The site on this prefoldin subunit from Anaeramoeba flamelloides posed a mixed chemical problem: a binder had to pair with the backbone of an exposed strand, cover the nonpolar side chains around it, and accommodate charged residues on the neighboring helices. The structures and binding effects described here were all computed, and however plausible, none was measured.

Target sequence: MNTDFEKELRQLTIFQNEIKKLQTGQIDIVTKLNESKFVLQELKLLPKTAKVYQLVGPTLLEVTLNEAKENVENRLDLLGKKKKKNSRNNQGNTTKT

Starting binder, a 64-residue minibinder: SPLLKMLRSEDATEEDIERFVEAFAEILRERGDPDIEEKVEEVRRKLRAMRASGENAFIMISNN

Here is the predicted structure of the unmutated complex.
Amino acid sequence: MNTDFEKELRQLTIFQNEIKKLQTGQIDIVTKLNESKFVLQELKLLPKTAKVYQLVGPTLLEVTLNEAKENVENRLDLLGKKKKKNSRNNQGNTTKT
Amino acid sequence: SPLLKMLRSEDATEEDIERFVEAFAEILRERGDPDIEEKVEEVRRKLRAMRASGENAFIMISNN
């Protein structure tokens, strides 16, 4: 009886930790999406004469405004796909069978 | 955690620069890169130089 209760408490803790991990992952994805949307809006407001750099390690690489927009748009697309996949996992859709 | 940051060099205060390089350092720590303090100091110096020259530049970093 005590051993069975201890096993169930351990399983509950494991499940609670897994739920917390999934929720944290969803918050992280949404945060990244919102930040990327904000940066895209900022890029769209820049004049055509603006110089844009990408920081890669300690190196500043000049990029065109269009390349910067495309990079952020691609990031938004990837994050959007991760958001849909993560929402499905959080809802436990694996119980379909 | 820093994901995508943008800095305008012309108007950057010292606080703006420090927040930006701190985000850069965090990305380096997450990757396990060596020589983080040296790389951070190099970037800080470059940003201050761009501001001092009056260059109106927009600098982006991301962790993916």

In the starting model, binder residues 58 to 61 formed a strand hydrogen-bonded to the backbone of target K51, Y53 and L55. The binder's first strand laid L4 and M6 against a target helix, while its two helices covered target L55, G57, P58 and L60. Each mutant was compared with the parent sequence, meaning the best design up to that point.

Predicted binding after L4Y and K46F deteriorated sharply. Binder L4 had rested on target S36, V39 and V72, and binder K46 had hydrogen-bonded to the backbone of target P58. Tyrosine may have been too bulky, and phenylalanine has no side-chain donor, but the mutant could not be placed reliably enough to tell which mattered.

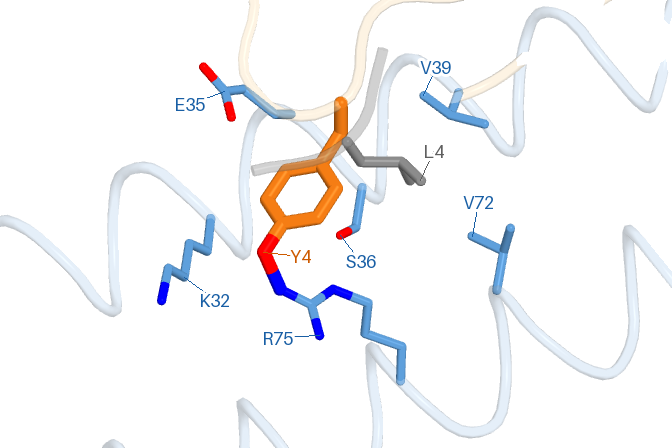
L4Y near target S36, V39 and V72, with the old side chain gray, the new one orange and target residues blue. Each close-up shows one of several predicted models, with close polar atoms joined by dashes; the description keeps to bonds found in a majority of the models.

With K39I and A57V in place, the target was predicted to be engaged far worse than by the parent sequence. Binder K39 had lain against target P58, and binder A57 against target Y53. Both new side chains branch close to the backbone, which might have strained the fit, though no dependable complex emerged to show it.

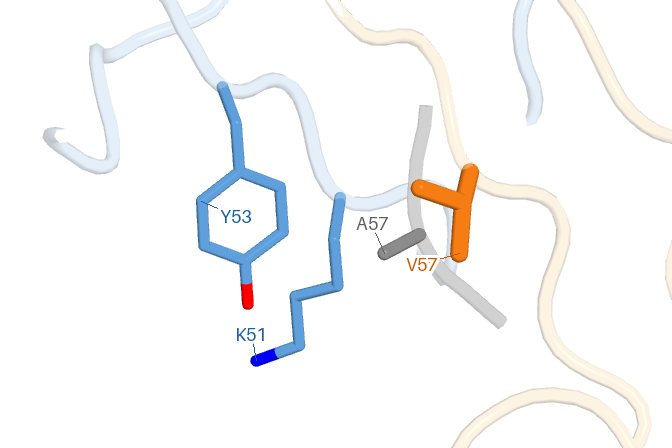
A57V beside target K51 and Y53.

Relative to the parent sequence, L3S, K46Q, M60I and N63D strengthened the modelled association. Binder L3 and N63 had only grazed the target's charged patch. S3 now hydrogen-bonded to target E35 and R75, and D63 formed salt bridges with target K32 and R75. Binder Q46 kept the bond to the target P58 backbone, while binder I60 retained the strand pairing and the packing on target L43 and V52, adding Q54. The polar network was a plausible source of the gain, although no replacement was tested alone. All four were carried forward.

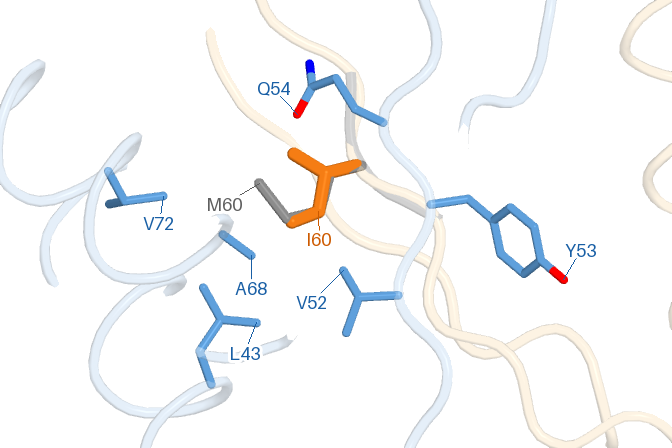
M60I among target L43, V52, Y53 and Q54.

Introduced into this new parent sequence, Q46R and I59N greatly loosened predicted binding. The mutant's position on the target was uncertain. Binder Q46 and I59 had both leaned on target L60, so a polar asparagine at 59 may have covered that leucine poorly. Arginine could in principle still have donated a hydrogen bond.

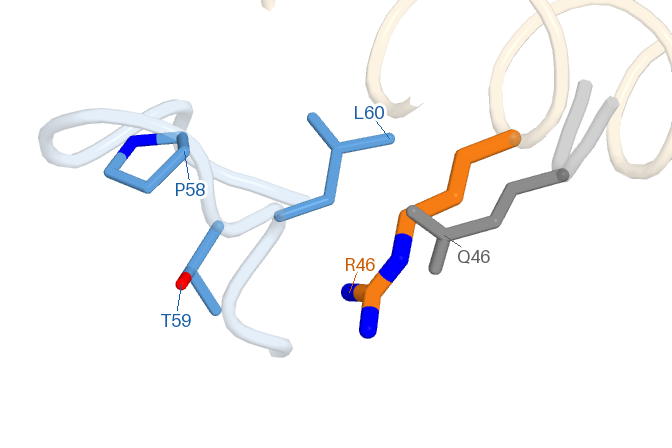
Q46R near target P58, T59 and L60.

The mutant carrying K5L, K39M, E55G and F58L badly underperformed the parent sequence in computed binding. Binder K5 gave up a salt bridge to target E35, and binder E55 a hydrogen bond to target Y53. Binder L58 stayed paired but touched target L43 and L46 instead of L46 and A50, while M39 still met target P58. Binder S3 also lost its backbone hydrogen bonds. New bonds elsewhere, including one from binder R8 to target E42, apparently did not compensate.

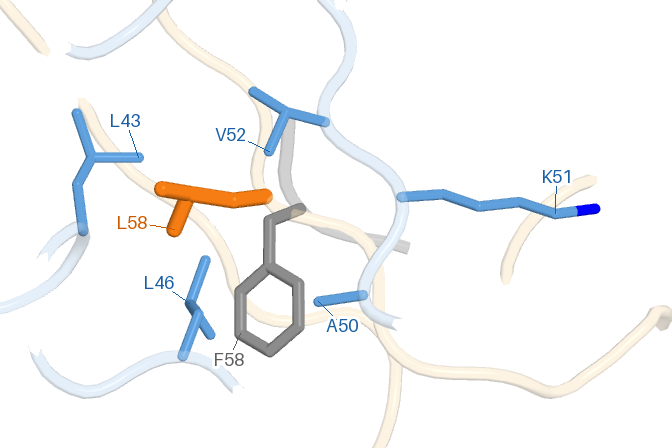
F58L among target L43, L46 and A50.

K5R, E55R, I60P and S62P in the binder weakened predicted binding severely, leaving no trustworthy arrangement of the chains. Binder I60 had paired with target Y53 and L55, and binder S62 had hydrogen-bonded to target Q54. Proline lacks a backbone NH and suits strands poorly, so broken pairing was a likely cause. The arginines, replacing the partners of target E35 and Y53, could also have contributed.

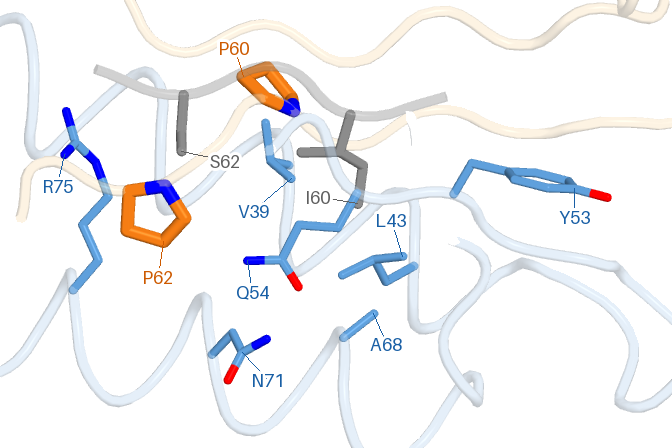
I60P and S62P near target L43, Y53 and Q54.

Modelled binding after P2H and D63Q fell steeply. Binder H2 gained a backbone hydrogen bond to target R75, but neutral Q63 lost both salt bridges, and binder S3 let go of target K32 and E35. This suggested that the carboxylate at 63 helped organize the whole charged patch.

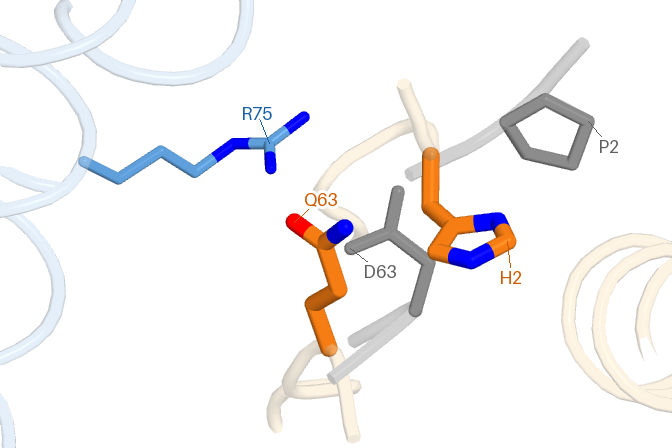
P2H and D63Q near target R75, with the old binder laid onto the new pose.

With M50A and E55D in place, predicted engagement was much poorer than for the parent sequence. Binder M50 had covered target Y53 and L60, whereas alanine made no lasting contact. Binder D55, a carbon shorter than glutamate, no longer bonded to target Y53. Both side chains probably lacked reach, and binder S3 and E42 lost contacts too.

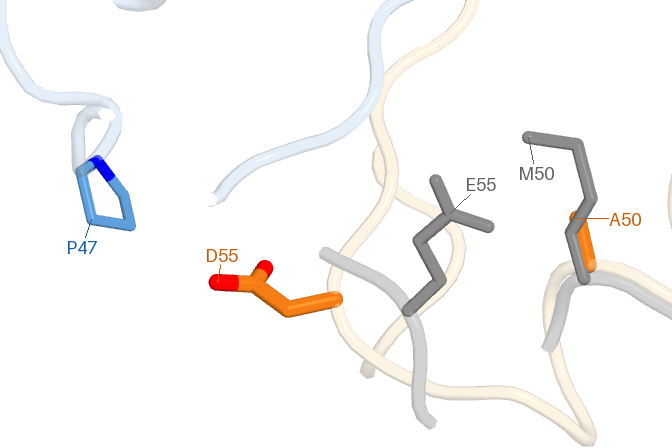
E55D and M50A near target P47, with the old binder laid onto the new pose.

Relative to the parent sequence, F24D, K39E, E42D and E55F greatly weakened the computed association. Binder F24 had covered target L55 and G57, and binder K39 and E42 had flanked target P58. Carboxylates crowded around this nonpolar turn would be costly to bury, and binder F55 could not hydrogen-bond to target Y53. These remained inferences, since the mutant found no well-defined placement.

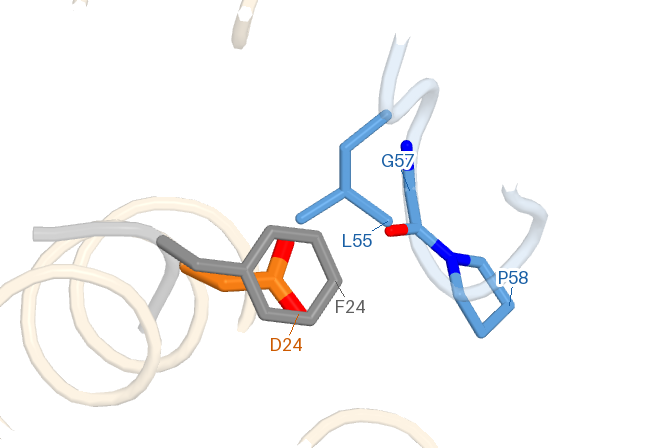
F24D near target L55, G57 and P58.

Built into the parent sequence, P2D and S3R loosened predicted binding. Binder D2 gained a salt bridge to target K82, but R3 only brushed target E35 and R75, where serine had bonded to both. Binder D63 also lost its bridge to target K32. A long cation seemed a poor fit beside target K32 and R75.

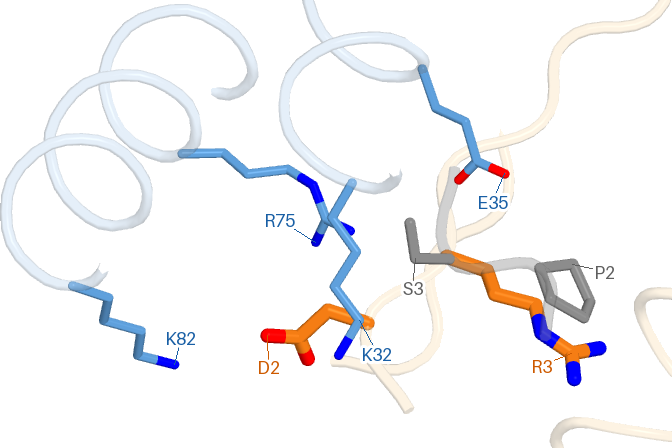
S3R and P2D among target K32, E35, R75 and K82.

The mutant carrying E42Q and I60Q fell short of the parent sequence in modelled binding. Binder Q42 added a hydrogen bond to the target P58 backbone. Binder Q60 stayed paired and bonded to target Q54, but no longer packed against target L43 and V52. The new polar bonds apparently did not repay the lost hydrophobic contact.

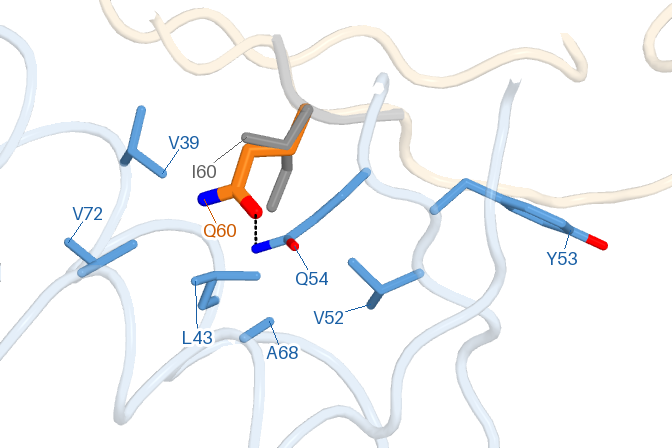
I60Q among target L43, V52 and Q54.

E55Q and F58D in the binder weakened predicted binding. Binder Q55 preserved the hydrogen bond to target Y53. Binder D58 kept its backbone pairing and touched target L46, but lost target A50. Trading a ring for a charge on this nonpolar surface was the likelier cause.

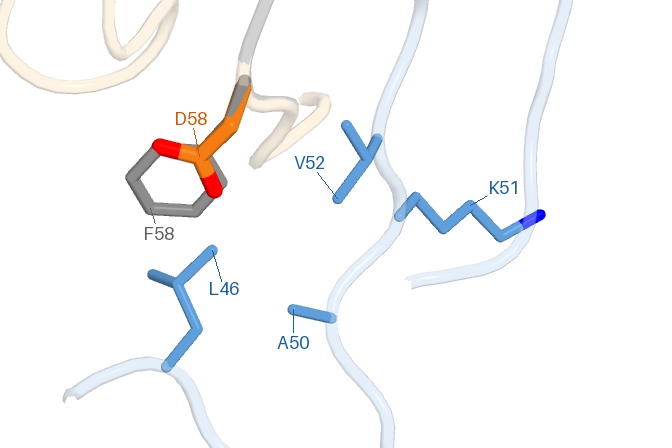
F58D beside target L46 and A50.

Predicted binding after K39M and N56D improved. Binder M39 extended lysine's contact with target P58 to G57, and binder I60 gained a backbone hydrogen bond to target Q54. Binder D56, like the asparagine, hardly reached target K51. A flexible, uncharged chain plausibly suited the turn, and the earlier setback involving K39M may have come from its companions. Both replacements entered the parent sequence.

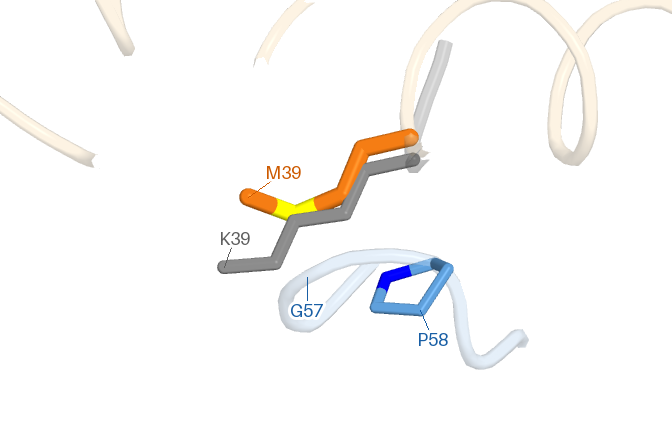
K39M against target G57 and P58.

With L4I and A57F in place, the target was predicted to be engaged about as well as by the parent sequence, which was retained. Binder I4 exchanged target V72 for E35 while keeping S36, V39 and R75. Binder F57 met target Y53 as alanine had. Binder I59 gained contact with that tyrosine while binder E55 lost its bond to it, so gains and losses may have cancelled.

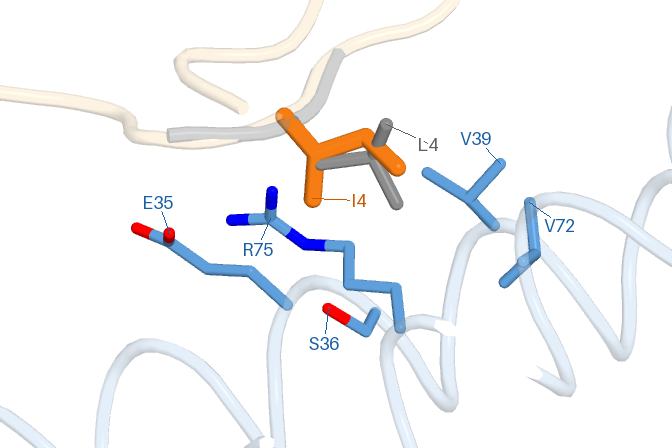
L4I among target E35, S36, V39, V72 and R75.

Relative to the parent sequence, Q46L and I60L weakened the modelled association drastically. Leucine at binder position 46 still touched target L60 but could not bond to the target P58 backbone. Leucine at binder position 60 lost both the strand pairing and the packing on target L43 and V52. Isoleucine's greater preference for strands might have mattered, but unbranched methionine had paired well, so branching alone was no explanation.

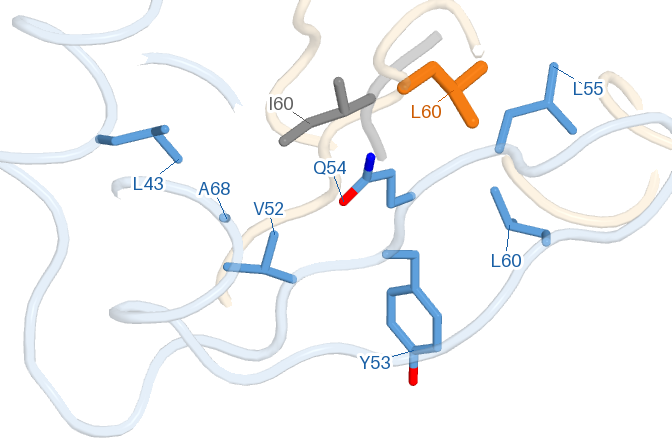
I60L near target L43, V52, Y53 and L55.

Introduced into the parent sequence, L4I and F24Y tightened predicted binding. Binder I4 shifted its contacts as before. Binder Y24 kept the ring on target L55 and G57 and added a hydrogen bond to the G57 backbone, although binder S3 lost its backbone bond to target R75. Since L4I had also appeared in a neutral mutant, the hydroxyl was the likelier contributor, though it was never isolated. Both replacements were kept.

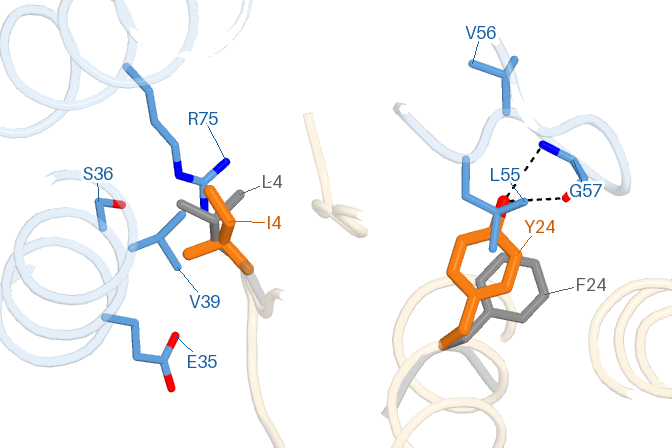
L4I and F24Y with target E35, S36, V39, L55, G57 and R75.

That mutant was the best overall, with a confidently modelled interface and far better predicted binding than the start. It carried L3S, L4I, F24Y, K39M, K46Q, N56D, M60I and N63D.

Final binder: SPSIKMLRSEDATEEDIERFVEAYAEILRERGDPDIEEMVEEVRRQLRAMRASGEDAFIIISDN

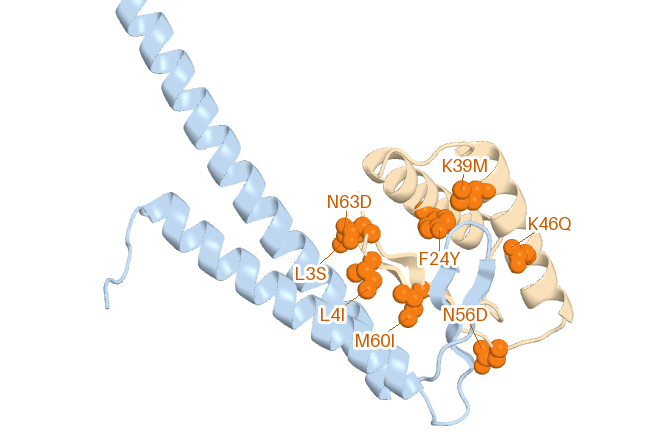
The whole final complex, with the target pale blue, the binder pale orange and side chains that differ from the start as orange spheres.

The predictions favored a binder strand paired with target K51, Y53 and L55, with phenylalanine at 58 over target L46 and A50, isoleucine at 59 on target L60, and isoleucine at 60 against target L43 and V52. Around the target's G57 and P58 turn, they favored tyrosine at binder position 24, methionine at 39 and a hydrogen-bond donor such as glutamine at 46. Target Y53 was well served by binder M50 and E55, target V39 by an aliphatic residue at 4, and target K32, E35 and R75 by a small hydroxyl at 3 and a carboxylate at 63. Within the limits of replacements tested in groups, the predictions argued against proline in the pairing strand, glutamine or leucine at 60, new carboxylates on nonpolar surfaces, shorter side chains at 50 and 55, and giving up the polar groups at 3, 46 and 63.